The surface that the binder covers on this target, an HPt domain-containing protein from Nitrosopumilus sp., is mostly helical. It takes in the N-terminal helix, where hydrophobic side chains sit among glutamates, and a neighboring helical stretch. The binder is a nanobody. All structures here are computed, and each outcome is a prediction about binding rather than a measurement.

The target sequence: MSDEFIKIATEEINEEISELDKLLSTCQNDANIFSSADKFQQHTHKIKGLSPMMGKEELDSFSAILDSLLKKMIGGMTINGIFNDMRDSVSLMKQSMSEPDCDLAEIKSRISKSLNNLK

The starting nanobody: QVKLEESGGGLVQAGRSLRLSCAASEHFGRFAIMGWFRQAPGKERESVAVISIGGGRTSYADSVKGRFTISRDNAKKTLYLQMNSLKPEDTAVYYCAALNENEDFTLSWGQGTQVTVSS

Backbone model:
């Protein structure tokens, strides 16, 4: 993928993460996450789609799992502890954009378990 | 399926200008990123100019900065490349590309338009 395309994709992903951070700042609990799940998902959808352009395999796989969980929440699913999981997710996504050694394994595992326990 | 059709290429003397157009079959709100790429004989395809649709952010290859301008007309579903101060090394087939959000972020390409710059 070309340098110019990677640069624009990177800037767009950083903007989407910033929007997630702003949205999260309006939330205080799990219920607030549920009621805004569609707005969260709009941003994770874009991050998932743009991540391959940057070659960020871990962010790609993580954002795909998080996006899937948010789709389930739009469909009516509730998840205990999702506020803390979202806060940790957004923080680690942000960190992953500037730190090549950022480890997403723990948060990815946590989100995957929540997703798999639904069926 | 998204279709992209380039036009405006041709033979032009060095120092002169051309404007390329790329007509899209879909409204631009369905794309995340669009761009112009070029391929000279015996060389790899390279990006020339890229624009984010939502944010209007642009990035240009160093070889064209200050000479080329990417722009769009959403109402006409058309992406433009204004190419000023053309040089023989700008000779290439120019391709339009678009990253479609609604097709799982697949990249679509036009058929290309030839630009030949004579000294």

Numbering runs sequentially along each chain, with no antibody scheme. At the outset, binder Ile33, Phe37, Val50, Leu99 and Leu107 gather around target Phe5. CDR2 lies along the N-terminal helix, and CDR3 reaches the second stretch. Every substitution is in the binder, and each mutant is made from, and compared with, the running best.

The first mutant combines p.Ala32Phe in CDR1 with p.Phe105Tyr and p.Leu107Phe in CDR3. On the target, Ala32 grazes Leu50, Phe105 rests on His45, Gly49 and Leu50, and Leu107 touches Phe5. The mutant scores below the start. Phe32 now covers target Lys46, Gly49 and Leu50, Phe107 spreads to Met1 and Met53, and Tyr105 shifts toward Pro52 and the backbone of Lys48. The new CDR1 ring may compete for the site that position 105 held.

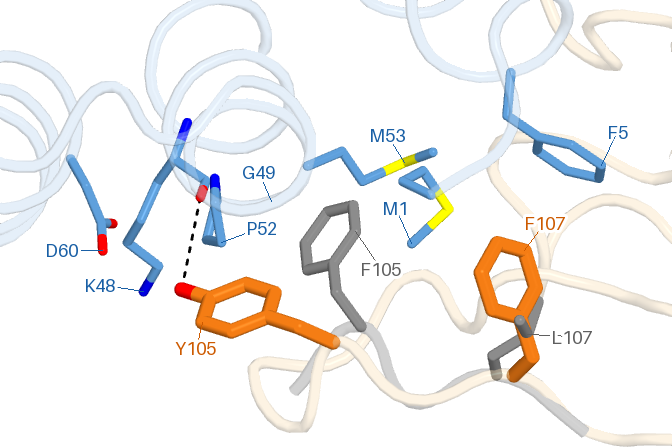
Substitutions p.Phe105Tyr and p.Leu107Phe near target Phe5, Lys48, Gly49 and Met53, with the old binder overlaid on the new pose, old side chains gray, new ones orange and target residues blue. Only one of the repeated predictions is pictured each time, with dashes for its possible hydrogen bonds; the discussion ignores those that don't recur across predictions.

In CDR2, p.Gly55Arg replaces a glycine that only brushes target Glu12. The predicted effect is positive, and this becomes the running best. Arg55 forms salt bridges with target Glu12 and Glu16 and lies against Glu15. A long cation suits this acidic cluster, which probably outweighs the loss of binder Ser52's hydrogen bond to target Glu12 and Arg57's contact with target Glu11.

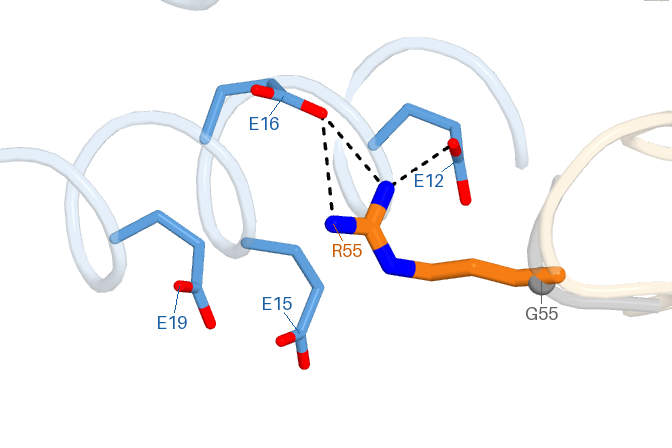
Substitution p.Gly55Arg with target Glu12, Glu15, Glu16 and Glu19.

Next come p.Ser52Glu, p.Arg55Lys and p.Ser59Arg, all in CDR2. Ser52 sits against target Glu12, Arg55 bridges Glu12 and Glu16, and Ser59 touches Glu4 and Ile8. The combination is computed to be strongly unfavorable, and no reliable pose emerges. A carboxylate beside target Glu12 could be repelled, but the three effects cannot be separated.

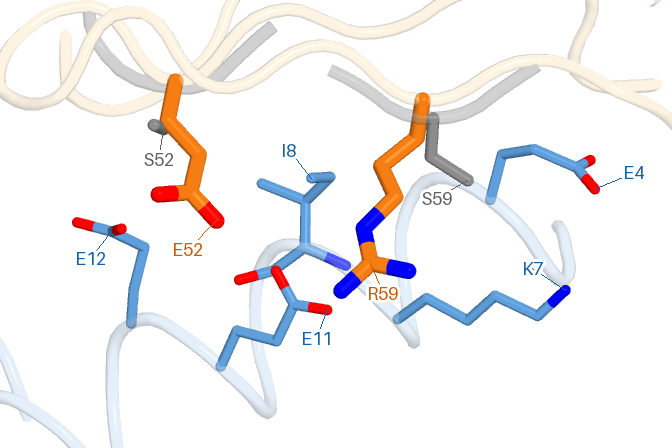
Substitutions p.Ser59Arg and p.Ser52Glu, overlaid on the earlier pose, with target Glu4, Ile8, Glu11 and Glu12.

On its own, p.Ser52His puts a ring where serine meets target Glu12. It is inferior by the score, even though His52 hydrogen-bonds to that glutamate and also reaches target Ile8. The contacts do not explain the loss; perhaps the position has little room.

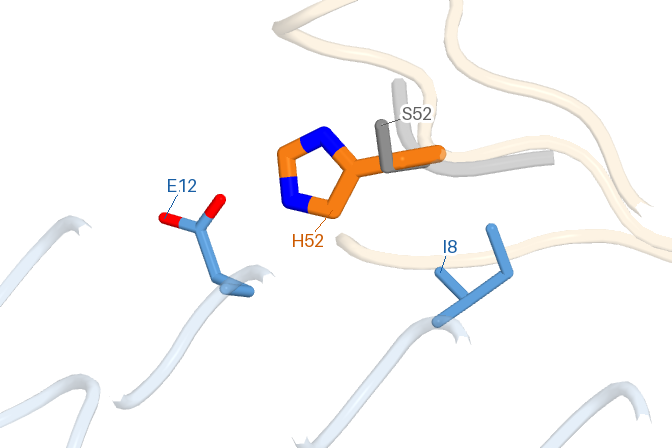
Substitution p.Ser52His with target Ile8 and Glu12.

Another mutant pairs p.Thr58Ile in CDR2 with p.Asn100Lys in CDR3. Thr58 skims target Ile8, and Asn100 has no lasting partner. The pair scores above the running best and is carried forward. Neither new side chain adds a contact, but binder Ser52 regains its hydrogen bond to target Glu12, the backbone of binder Asn102 bonds to target His45, and binder Glu103 forms a salt bridge with target Lys71. The benefit may be indirect, through loop positioning, and neither substitution can be credited alone.

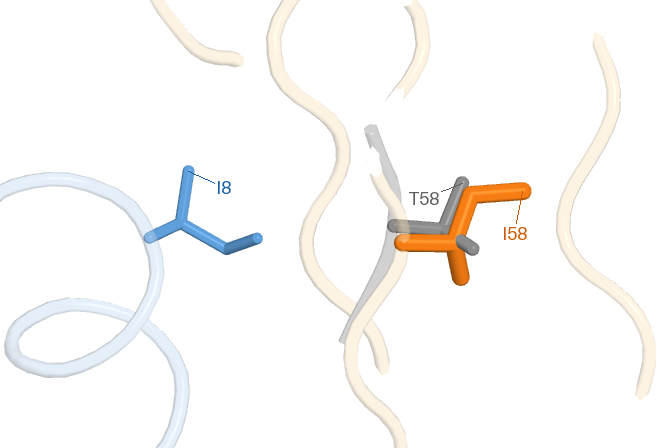
Substitution p.Thr58Ile with target Ile8.

Now take p.Ile33Leu in CDR1 with p.Ser52Leu and p.Arg57Lys in CDR2. Ile33 lies on target Phe5, Ile8 and Ala9, and Ser52 bonds to Glu12. Arg57 by now rests on target Glu11 and Glu15, forming a salt bridge with the latter. The predicted effect is strongly negative. Leu33 keeps only target Phe5, Leu52 touches Ile8 and Glu12 without a hydrogen bond, and Lys57 pairs with Glu11 instead. Several contacts with target Glu4 also vanish, though binder Ser59 gains a hydrogen bond there. Even conservative swaps may disturb a close fit.

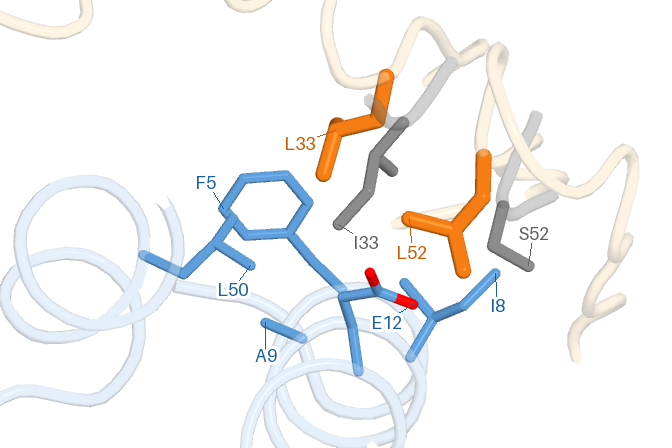
Substitutions p.Ile33Leu and p.Ser52Leu with target Phe5, Ile8, Ala9 and Glu12.

Substitutions p.Val50Leu and p.Ser59Tyr enlarge two CDR2 residues that both touch target Glu4 and Ile8, with Val50 also on Phe5. This mutant scores far below the running best. Leu50 keeps the same partners, while Tyr59 leaves target Glu4 and lies on Lys7, Ile8 and Glu11. Crowding against the helix is plausible, though the contacts alone do not account for so large a drop.

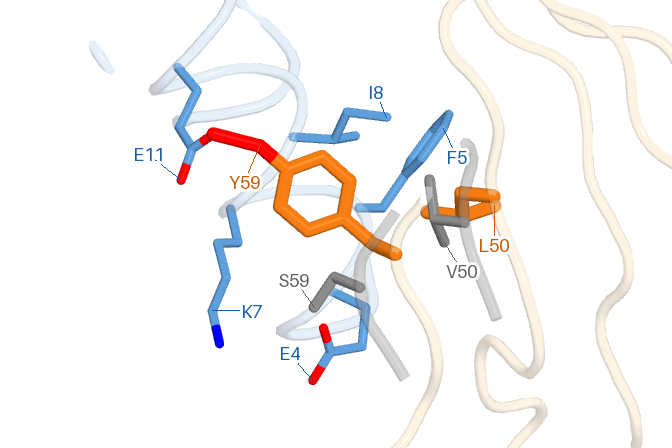
Substitutions p.Val50Leu and p.Ser59Tyr with target Glu4, Phe5, Lys7, Ile8 and Glu11.

With p.Phe105Leu, CDR3 gives up the ring that currently covers target His45, Lys46, Gly49 and Leu50. The change is computed to be highly unfavorable. Leu105 moves to target Pro52 and Met53, and the links from binder Asn102 to target His45 and binder Glu103 to target Lys71 disappear. Glycine leaves a flat patch on a helix, and an aromatic ring lying there probably anchors the loop in a way leucine cannot.

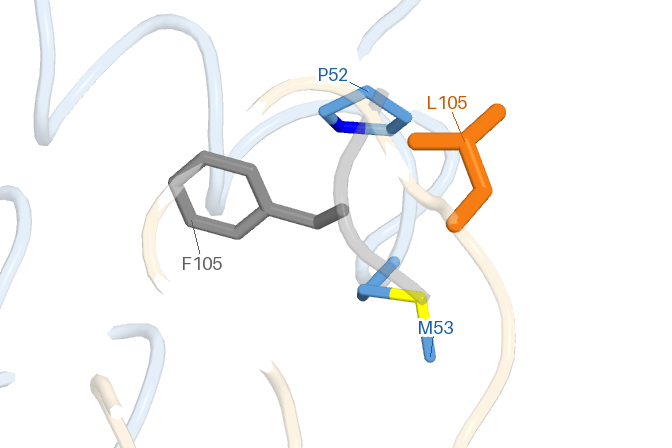
Substitution p.Phe105Leu with target Pro52 and Met53, the old binder overlaid on the new pose.

Back in CDR2, p.Ser52Thr, p.Arg55Asn and p.Arg57Glu alter the serine bonded to target Glu12 and the arginines paired with Glu12, Glu15 and Glu16. By the score the mutant is far inferior, and it cannot be placed with confidence. Removing two positive charges and adding a negative one opposite so many glutamates is the likely cause.

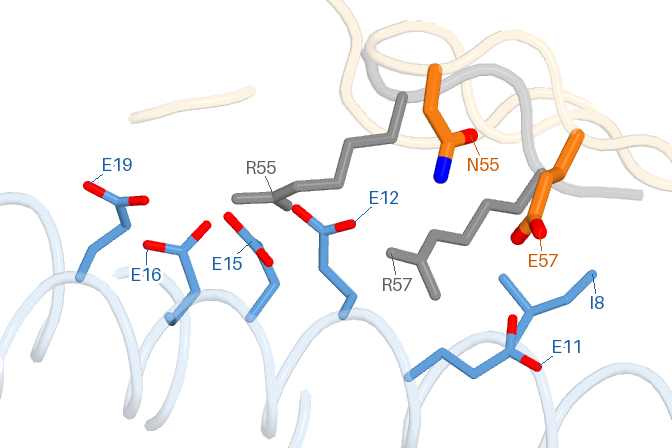
Substitutions p.Arg57Glu and p.Arg55Asn with target Glu11, Glu12, Glu15 and Glu16.

The single substitution p.Arg55Tyr exchanges the residue bridging target Glu12 and Glu16 for a neutral aromatic one. It scores below the running best. Tyr55 lies against target Glu12 and Glu15 and hydrogen-bonds to Glu16, but the salt bridges are gone. Charge therefore seems to matter beyond simply filling the space.

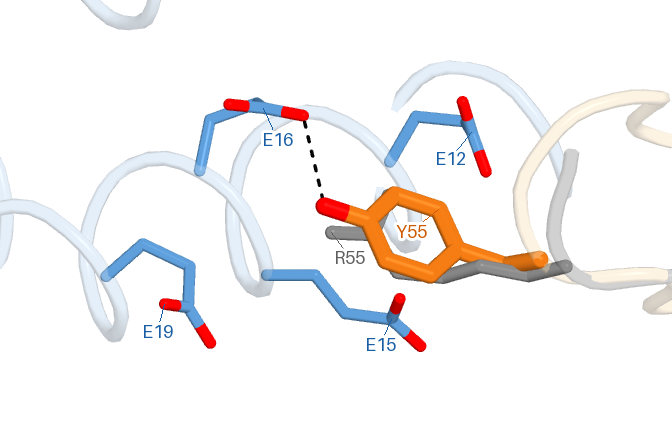
Substitution p.Arg55Tyr with target Glu12, Glu15, Glu16 and Glu19.

In p.Ile58Leu, a CDR2 residue that just grazes target Ile8 is swapped for its isomer. The predicted effect is neutral, so Ile58 stays. Leu58 is equally peripheral, which may be why its branching matters little, and binder Ser47 picks up a contact with target Glu4.

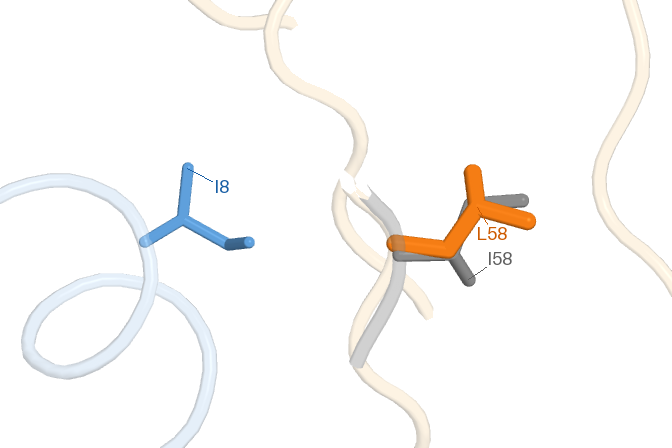
Substitution p.Ile58Leu with target Ile8.

Consider p.Gly54Glu in CDR2 together with p.Asn102Gly and p.Asp104Pro in CDR3. Of the old residues only Asn102 has a steady contact, its backbone hydrogen bond to target His45. The mutant is superior by the score and becomes the running best. Glu54 forms a salt bridge with target Lys46, despite sitting near the like charge of Glu16. Gly102 hardly meets target His45, but binder Glu103 now lies against it and hydrogen-bonds to it. Pro104 makes no steady contact. The new ion pair, a reshaped CDR3 or both could be responsible.

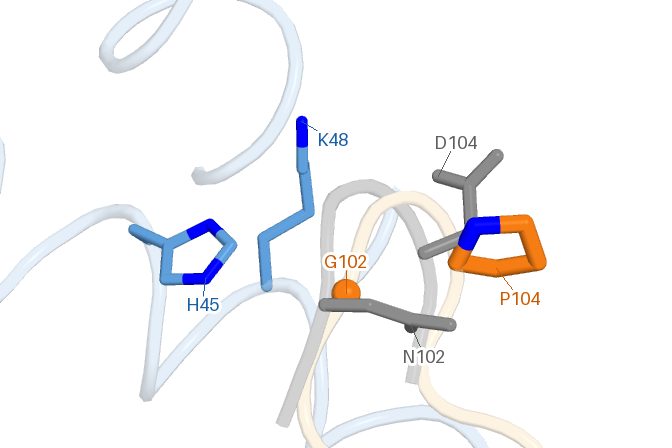
Substitutions p.Asn102Gly and p.Asp104Pro with target His45 and Lys48.

In CDR1, p.Phe28Leu changes a residue with no persistent target contact. It scores about level with the running best and is not kept. Leu28 also stays clear of the target, which fits the result, and binder Phe105's loss of contact with target Lys46 appears to cost little.

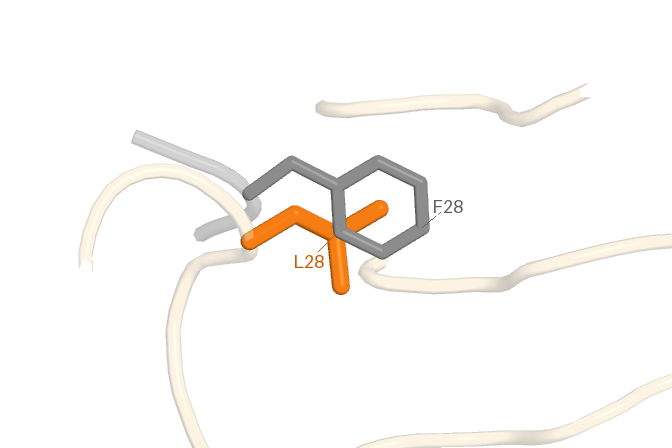
Substitution p.Phe28Leu, with no target residue near enough to be drawn.

The next mutant carries p.Arg55Gly in CDR2 with p.Leu99Met and p.Gly102Tyr in CDR3. Arg55 bridges target Glu12 and Glu16, Leu99 touches Phe5 and Met53, and Gly102 brushes His45. The predicted effect is large and negative. Met99 keeps its partners, but the pose shifts: Tyr102 engages target His45, Lys48 and Gly49, and binder Phe31 moves onto target His45, Lys46 and Leu50. The salt bridges of binder positions 54 and 55 are lost, and the new contacts apparently fail to compensate.

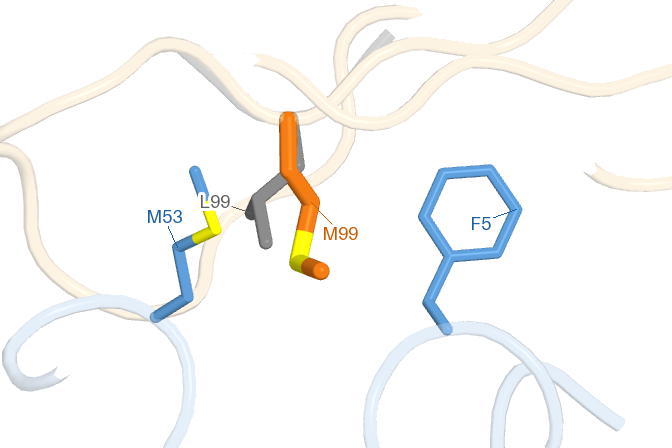
Substitution p.Leu99Met with target Phe5 and Met53, the old binder overlaid on the new pose.

Substitutions p.Arg55Val, p.Arg57Pro and p.Leu107Phe replace the two arginines facing the target's glutamates and the CDR3 leucine on target Met1 and Phe5. Together they are computed to be very unfavorable, with no dependable pose. Losing both cations is a likely reason, and proline may also distort CDR2.

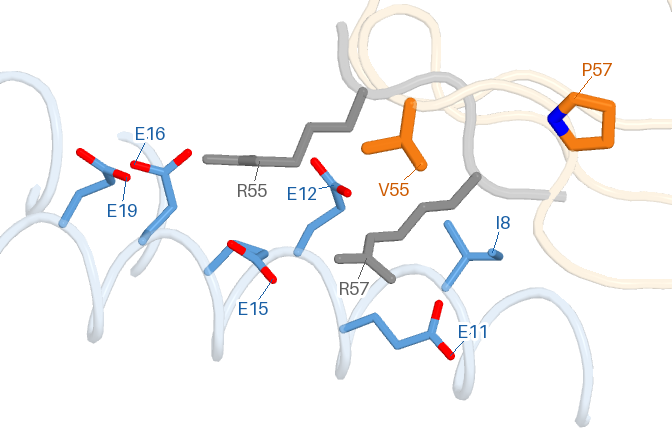
Substitutions p.Arg55Val and p.Arg57Pro, overlaid on the earlier pose, with target Glu11, Glu12, Glu15 and Glu16.

With p.Glu54Asp, p.Ser59Gln and p.Phe105Ile, the changes fall on the partner of target Lys46, the serine on Glu4 and Ile8, and the ring over Gly49. The mutant scores far below the running best, and its placement is too uncertain to read contacts from. Loss of the ring is a suspect, given the leucine result, but it is not isolated here.

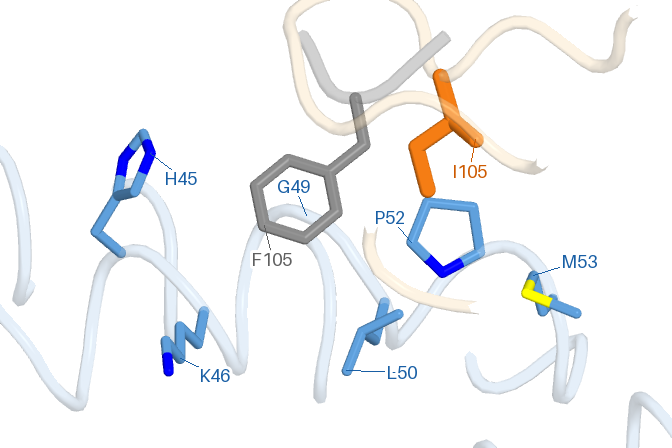
Substitution p.Phe105Ile with target His45, Lys46, Gly49 and Leu50.

Pairing p.Arg57Tyr with p.Phe105Leu changes the arginine on target Glu11 and Glu15 and, again, the ring over Gly49. The pair is much inferior by the score. Tyr57 lies along target Glu11, Glu12 and Glu15, trading the Glu15 salt bridge for a hydrogen bond, while Leu105 again slips to Pro52 and Met53. Since that leucine was costly alone, little can be concluded about the tyrosine.

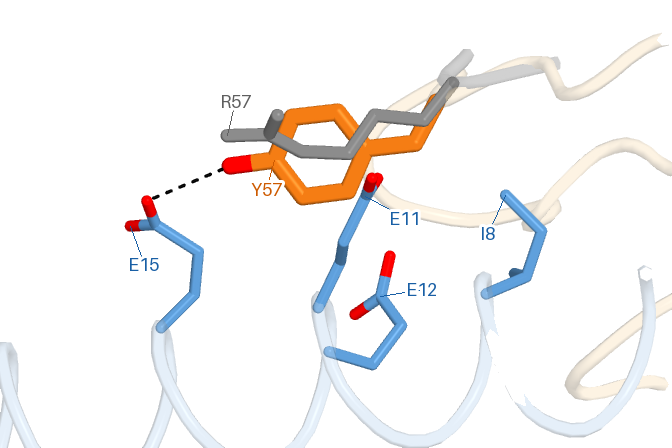
Substitution p.Arg57Tyr with target Ile8, Glu11, Glu12 and Glu15.

Taken singly, p.Phe105Tyr adds a hydroxyl to the ring on target His45, Lys46, Gly49 and Leu50. The predicted effect is negligible, and Phe105 is retained. Tyr105 keeps all those partners except Lys46, so the ring seems to be what counts. The first mutant's decline may thus have come from its other substitutions, although the background has since changed.

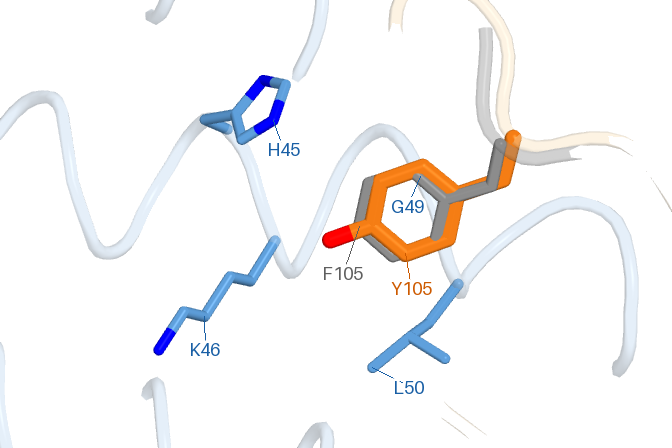
Substitution p.Phe105Tyr with target His45, Lys46, Gly49 and Leu50.

The best design overall carries p.Gly54Glu, p.Gly55Arg, p.Thr58Ile, p.Asn100Lys, p.Asn102Gly and p.Asp104Pro. It scores far above the start, and its interface is predicted with confidence.

Its sequence: QVKLEESGGGLVQAGRSLRLSCAASEHFGRFAIMGWFRQAPGKERESVAVISIERGRISYADSVKGRFTISRDNAKKTLYLQMNSLKPEDTAVYYCAALKEGEPFTLSWGQGTQVTVSS

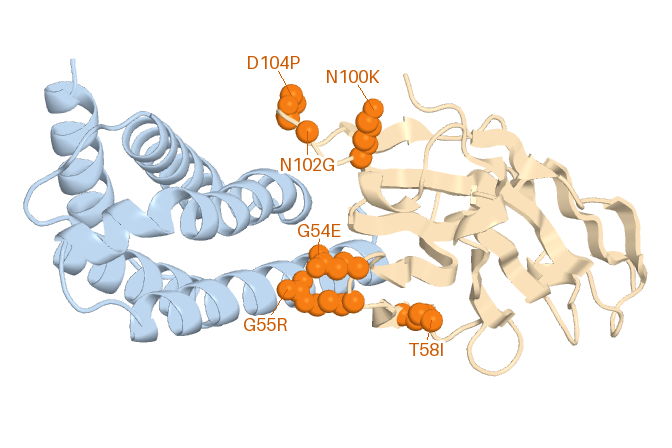
The whole final complex, with the target pale blue, the binder pale orange and side chains that differ from the start as orange spheres.

The predictions favor a binder that serves three parts of this target. Around target Phe5 and Ile8, they favor keeping the hydrophobic set of binder Ile33, Phe37, Val50, Leu99 and Leu107, although none of these was varied alone. Opposite target Glu12, Glu15 and Glu16, they favor positive charge: arginine at binder position 55 is best supported, with Arg57 alongside and a small hydrogen-bonding serine at 52. Over target Gly49 and Leu50, they favor an aromatic ring at binder position 105, either phenylalanine or tyrosine. At the rim, binder Glu54 and Glu103 pair with target Lys46, Lys48 and Lys71, though their separate worth is untested. The predictions argue against stripping positive charge from CDR2, an aliphatic residue at binder position 105, and added bulk at 52 or, less certainly, at 50 and 59.